# Substitutions in a minibinder against a Deinococcus Knr4/Smi1-like protein

The binder covers a surface of helices and loops on its target, a Knr4/Smi1-like domain-containing protein from Deinococcus. The first helix of this 63-residue minibinder lies along a hydrophobic patch edged with polar and acidic side chains, while the second crosses neighboring loops.

Target sequence: MLEDLNPPLTDQENEFLLAEGIILSDELLQLYRLHNGQAGDACGIFCGYEFIDYWGIFSQRMLAVELSADLTVEELYVQSFEEDKIAEVFLHPGRIAFGGPGGNYLAVDFVPASKGIFGQVINCGRDDQVMYVLADSLGEFLNMYADMLESGAIEVVNDPDLGNRLDSPHHGNLISLFVAWKSKGSAAS

Starting binder: MSSSSSSGGRTPEEIRDELIRFFREAFDAALARADGLSPNDRRVLEFNLELVTPIFGPDYLYR

Here is the predicted structure of the unmutated complex.
Amino acid sequence: MLEDLNPPLTDQENEFLLAEGIILSDELLQLYRLHNGQAGDACGIFCGYEFIDYWGIFSQRMLAVELSADLTVEELYVQSFEEDKIAEVFLHPGRIAFGGPGGNYLAVDFVPASKGIFGQVINCGRDDQVMYVLADSLGEFLNMYADMLESGAIEVVNDPDLGNRLDSPHHGNLISLFVAWKSKGSAAS
Amino acid sequence: MSSSSSSGGRTPEEIRDELIRFFREAFDAALARADGLSPNDRRVLEFNLELVTPIFGPDYLYR
């Protein structure tokens, strides 16, 4: 798990992203300067979502640009759960995925709708017809996830075939856990 | 796998604690950020406007 986290993002790797038109925000850069994603053969550290490396970021951006340039792709219906927080675009090239791969993503959203926040964290992708604001910033997302680990809302379990993985024993997936946690945290706090 | 835990491997509790430390470190680094948009984050905002306008048109998402 942590043994499978990559070394920090290098200046050369960030220069590649910049040359390809990808500018990491300060929060994303701070995260990637600790570790540049995880090895692709490990279970994802975000409860099944892999922490994707710089190549994963680039690859997702290229897919988003390709799909957005095809005007007929607007056939894919998606919605923002909270009114006007997330632009209702399937894969918006103005988002930077840090969790993936495979078509479903955790992303930092730099193109929020009128009531959203620049830098909010969302789910989006092929199987996510409803998009949620999981946190108002990447830092907040990471701190909430650490709280979930501390509390046992996310558990590390040993799977005989997959090795160590992260599990949400009381919610169906990470997204529903974040939605529930965000509601309880604001009320209980 | 079925025979026993491997010697020298990390326990689930050790992995959990290491992940918590990593995420808290990343969060603490984010908190050191100054108020408002840094010059770099302003570049991100401006670049996204330039990126999406040719694809979606000037009125699509940012009005």

All structures and outcomes here are computational predictions, and none has been tested experimentally. Each variant is compared with the parent sequence, the best design so far, and its substitutions are carried forward only if it improves on that design. Residues belong to the binder unless assigned to the target.

## M1V+R16L+A26P+Y62R

M1V+R16L+A26P+Y62R is predicted to destabilize the complex. In the parent sequence, R16 rests against target L149, while M1 and Y62 make no lasting contact. Proline at position 26 could distort the first helix, but the variant cannot be placed reliably on the target, so the cause is uncertain.

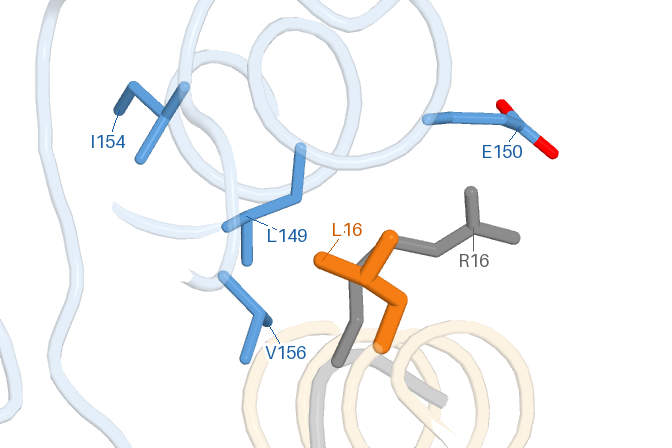
R16L is shown near target L149, E150 and V156, with the old side chain gray, the new one orange and target residues blue. Throughout, dashed lines are the polar contacts of just the one model drawn; the text follows the consensus of the predictions, so the two can differ.

## E18L+R24N+N48H

With E18L+R24N+N48H, predicted binding is weaker. R24 ordinarily forms salt bridges with target D147 and E150 and hydrogen bonds with target N143. A short, neutral asparagine probably cannot maintain this network, although the variant's position is uncertain and the other substitutions may contribute.

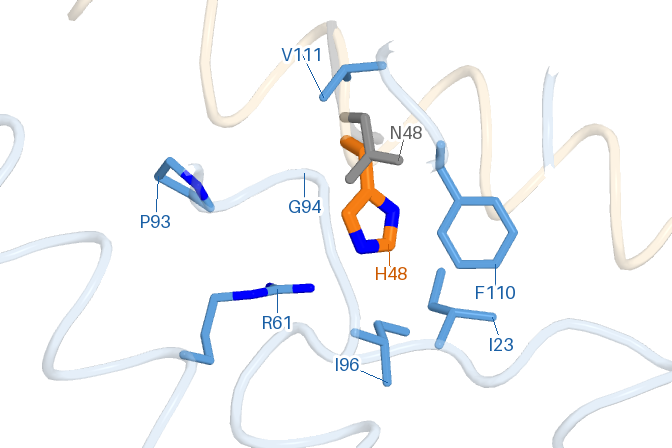
N48H is shown among target I23, G94, F110 and V111.

## I20A+R33K

I20A+R33K is predicted to bind worse. I20 lies against target L149 and E150, whereas R33 only grazes target D26. Loss of hydrophobic bulk at position 20 is a plausible cause, but no dependable structure emerges to support it.

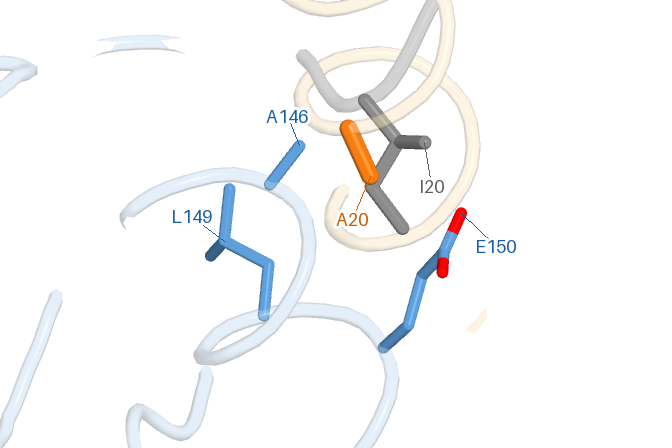
I20A appears beside target A146, L149 and E150.

## F27N+N48R

F27N+N48R leaves predicted binding about the same. N27 retains contact with target G139 but loses target N143, while R48 adds a hydrogen bond to the backbone of target F110 and reaches target F118. These changes may offset one another.

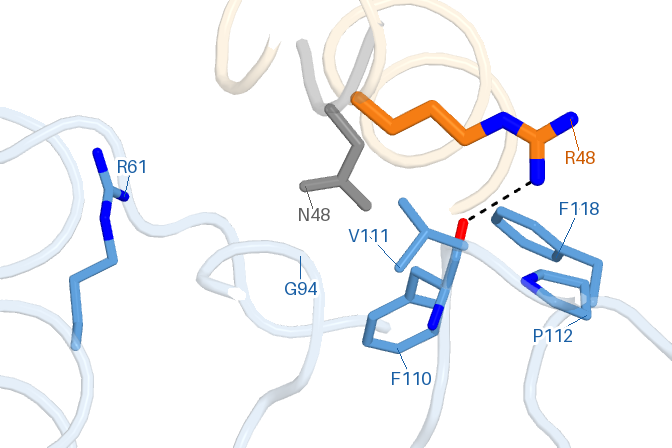
N48R is shown with target F110, V111 and F118.

## I55R+F56Y

I55R+F56Y makes little difference to predicted binding. Position 55 lets go of target S68, and the ring at 56 moves onto that residue from target V89, H92 and P93. The starting design remains the parent sequence.

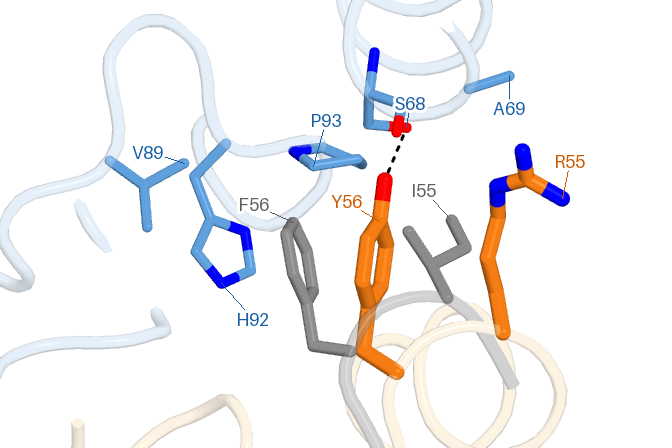
I55R+F56Y appears near target S68, V89, H92 and P93.

## M1Q+L19M+F23I+N48D

M1Q+L19M+F23I+N48D is predicted to destabilize the complex. In the parent sequence, L19 and F23 together cover a hydrophobic cluster that includes target I45, F46, Y145 and L166. Reshaping both side chains may spoil that fit, though the variant's placement is too uncertain to tell.

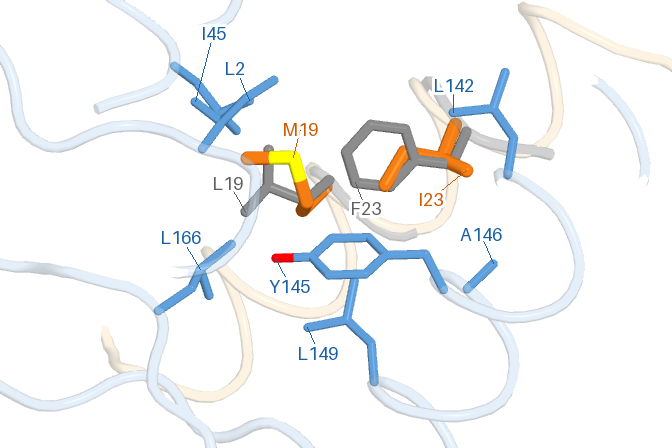
L19M+F23I is shown against target I45, L142, Y145 and L166.

## F27Y+D35N+N48Y+L51E

F27Y+D35N+N48Y+L51E is predicted to bind better and becomes the parent sequence. Where N48 touched target V111, Y48 meets target G94 and F110 and hydrogen bonds to the backbone of target I23. Tyrosine's broad ring and polar tip may suit these loops, although its effect is not isolated. Y27 keeps the contacts of F27, and neither N35 nor E51 steadily engages the target.

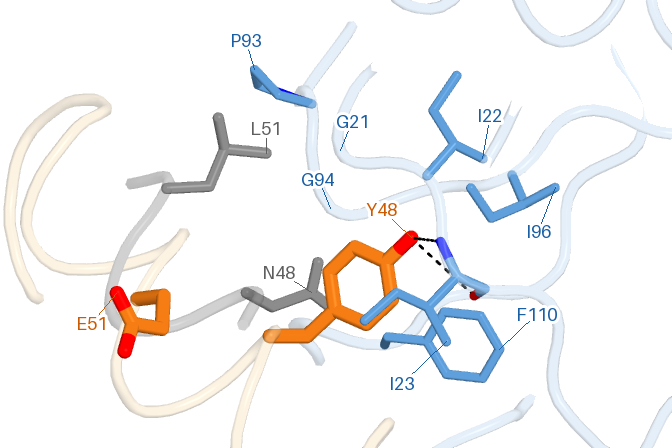
N48Y+L51E appears with target I23, P93, G94 and F110.

## I55R+F56Y with Y48 present

On the new parent sequence, I55R+F56Y is predicted to stabilize the complex and is retained. This time I55 has no steady contact to lose. Y56 keeps target P93 while exchanging target H92 for V65, and Y48 gains target F118. The same substitutions can thus fare differently as their surroundings change.

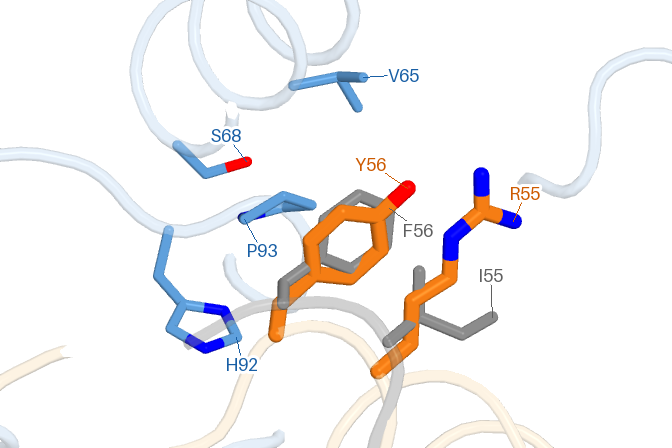
I55R+F56Y is shown beside target V65, S68, H92 and P93.

## I15L+A29L

With I15L+A29L, predicted binding is stronger, and both substitutions carry forward. L29 reaches target L34 as well as Q30, plausibly burying more hydrophobic surface than alanine. L15 keeps target V156 and N164 but loses target M1. Nearby, R10 and R16 gain hydrogen bonds to the target's backbone, so either end of the helix may supply the benefit.

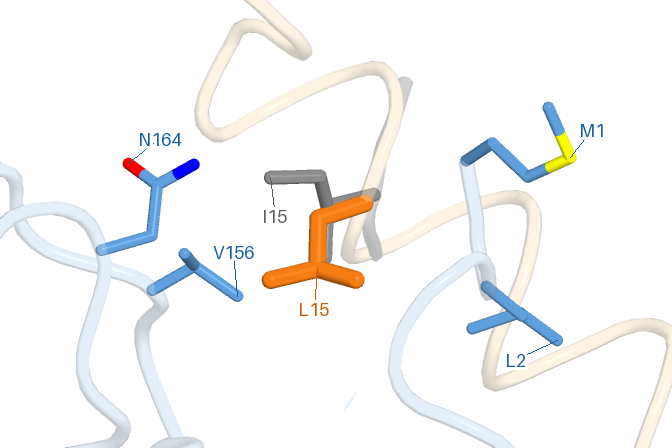
I15L appears among target M1, L2, V156 and N164.

## P12V+L19G+E25Q+Y27M

P12V+L19G+E25Q+Y27M is predicted to bind far worse. Positions 12, 25 and 27 keep their partners, but G19 gives up leucine's close fit against target L2, I45 and L166. Glycine is the likeliest cause, since it both empties a hydrophobic site and favors helices poorly.

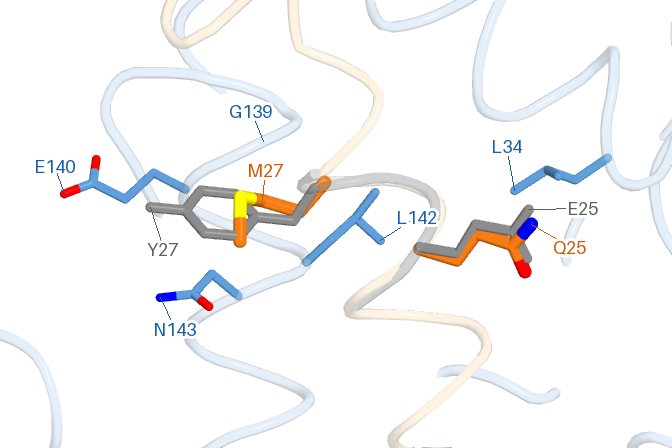
E25Q+Y27M is shown with target L34, G139 and N143.

## E18I+L45M

Predicted binding with E18I+L45M is essentially unchanged. Position 18 still touches target L2, and position 45 still touches target F118, suggesting that these contacts tolerate some variation in side chain.

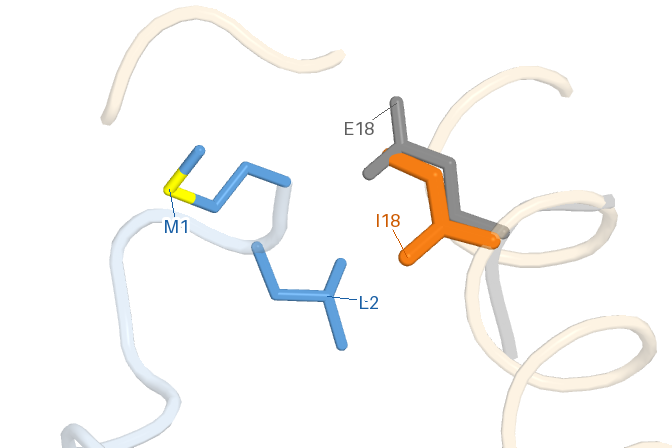
E18I appears next to target M1 and L2.

## F22R+A26I+R33E+R43F

F22R+A26I+R33E+R43F is predicted to destabilize the complex greatly. F22 nestles among target L5, L31, L34, H35 and F51, whereas R22 makes only a hydrogen bond to target H35. Placing a charge in this largely nonpolar pocket is probably costly. E33 also loses arginine's contacts with the acidic target D26 and E27, and the extra contacts of I26 do not make up the deficit.

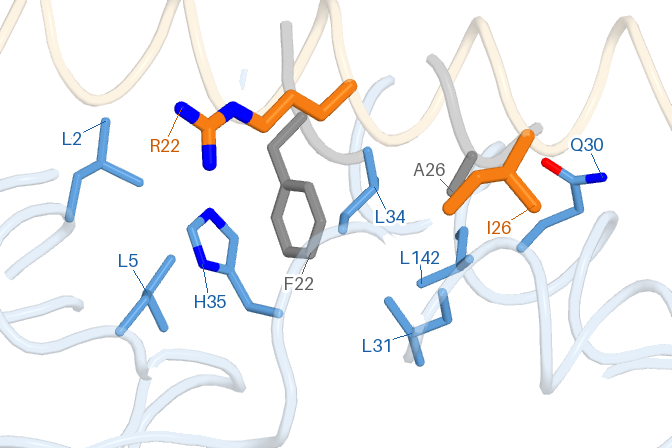
F22R+A26I is shown among target L5, L31, L34 and H35.

## M1L+R10K+I20V+R33A

M1L+R10K+I20V+R33A is predicted to bind about as well as the parent sequence. V20 preserves the contacts with target L149 and E150, suggesting that valine supplies enough bulk where alanine may not. Hydrogen bonds from positions 10 and 16 disappear without an evident net cost.

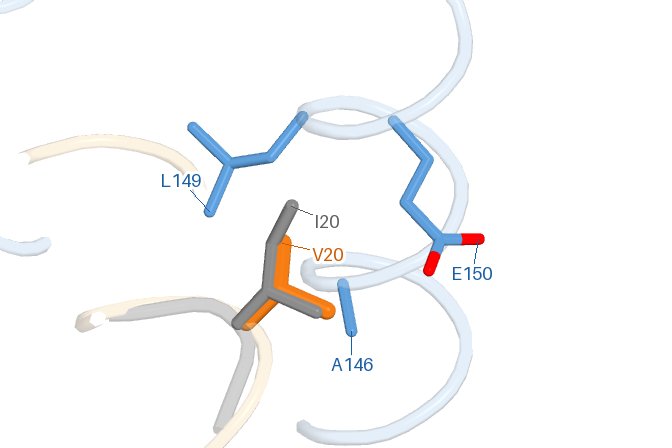
I20V appears beside target A146, L149 and E150.

## R33A+A34S+L49R

R33A+A34S+L49R gives stronger predicted binding and becomes the parent sequence. A33 largely withdraws from target D26 and E27, S34 has no steady partner, and R49, like leucine before it, only brushes target F118. These contacts do not explain the gain.

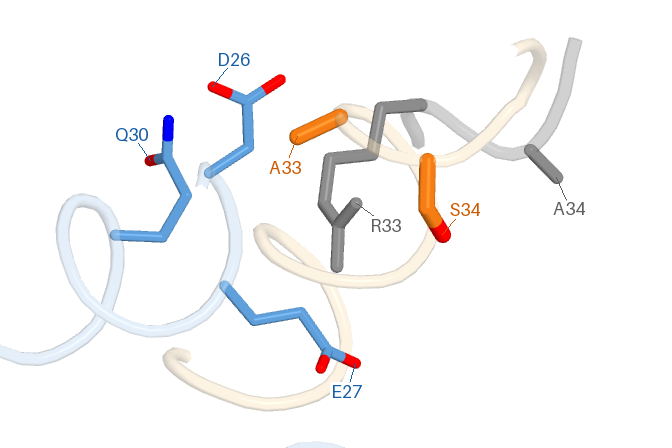
R33A+A34S is shown near target D26, E27 and Q30.

## A26K+Y48N

With A26K+Y48N, predicted binding is much weaker. N48 hydrogen bonds to the backbone of target F110 but lacks tyrosine's packing against target I23, G94, F110 and F118. K26 brings a charge against target L34, which E25 and L29 no longer touch. Either substitution could account for much of the loss.

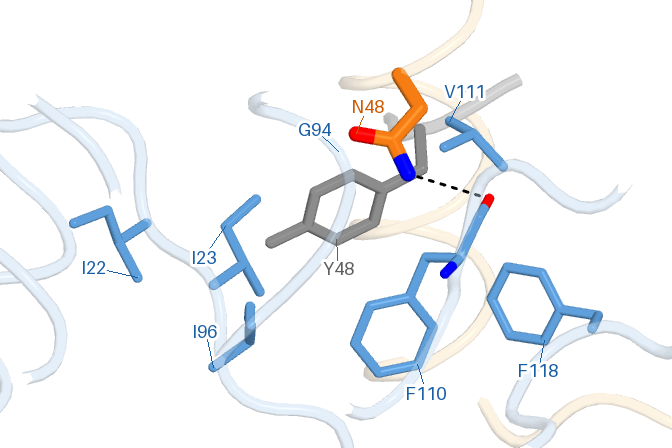
Y48N appears among target I23, G94, F110 and F118.

## R21E+P54E

R21E+P54E is predicted to bind worse. Neither position steadily contacts the target before or after. Elsewhere, E51 gains a salt bridge with target R61 while Y56 loses target V65, among other shifts. Added negative charge may be unfavorable near an acidic target, but the contacts offer no clear explanation.

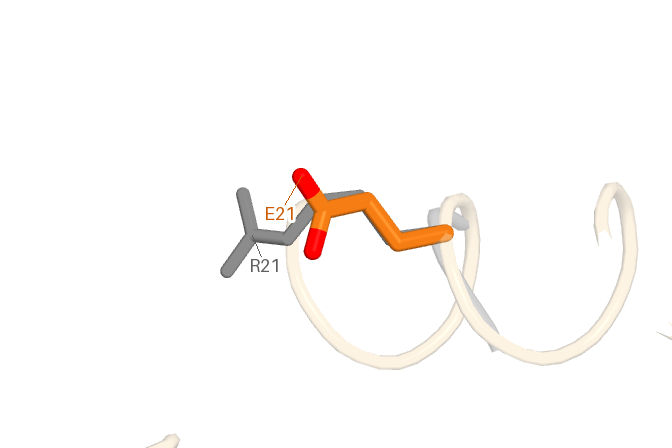
R21E is shown with no target residue close enough to draw.

## L15I+F22L+Y56T

L15I+F22L+Y56T is predicted to destabilize the complex. L22 keeps target L34 and H35 but no longer reaches target L5, L31 or F51. T56 loses target V65 and P93, and I15 loses target M1. The smaller side chains at 22 and 56 probably fall short of surfaces that rings can cover.

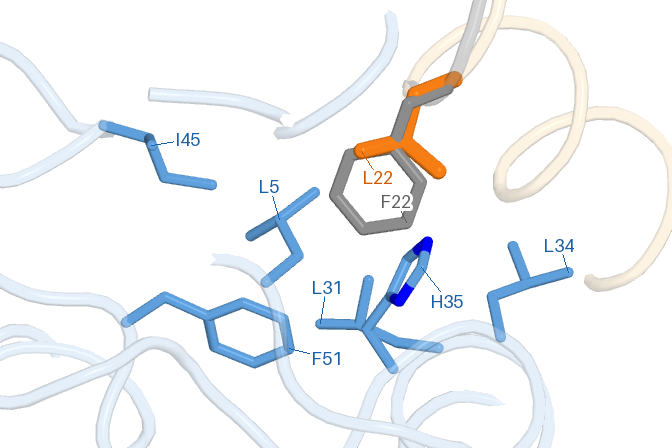
F22L appears with target L5, L31, L34, H35 and F51.

## The resulting design

The best design combines I15L+F27Y+A29L+R33A+A34S+D35N+N48Y+L49R+L51E+I55R+F56Y. It is predicted to bind far better than the starting binder, and its interface is modelled with confidence.

Final sequence: MSSSSSSGGRTPEELRDELIRFFREAYDLALAASNGLSPNDRRVLEFYREEVTPRYGPDYLYR

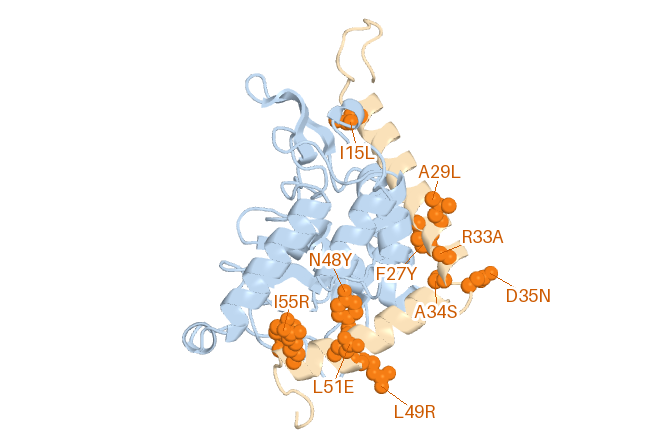
The final complex shows the target in pale blue, the binder in pale orange and side chains that differ from the start as orange spheres.

## What the predictions favor

Because substitutions come in groups, preferences at single positions remain inferences. On the first helix, the predictions favor large hydrophobic side chains at L19, F22 and F23, supported by isoleucine or valine at 20 and leucines at 15 and 29. R24 supplies a long, positive side chain for target D147 and E150.

On the second helix, they favor tyrosine at 48, between target I23 and F110, and at 56, against target V65 and P93. V44 and F47 add nonpolar contact with target I23, while N40 and the nearby loop residue S38 hydrogen bond to target D26.

Changes to avoid, as they accompany weaker predicted binding, include glycine at 19, alanine at 20, loss of the rings at 22, 23, 48 or 56, asparagine at 24, proline or lysine at 26, and paired glutamates at 21 and 54.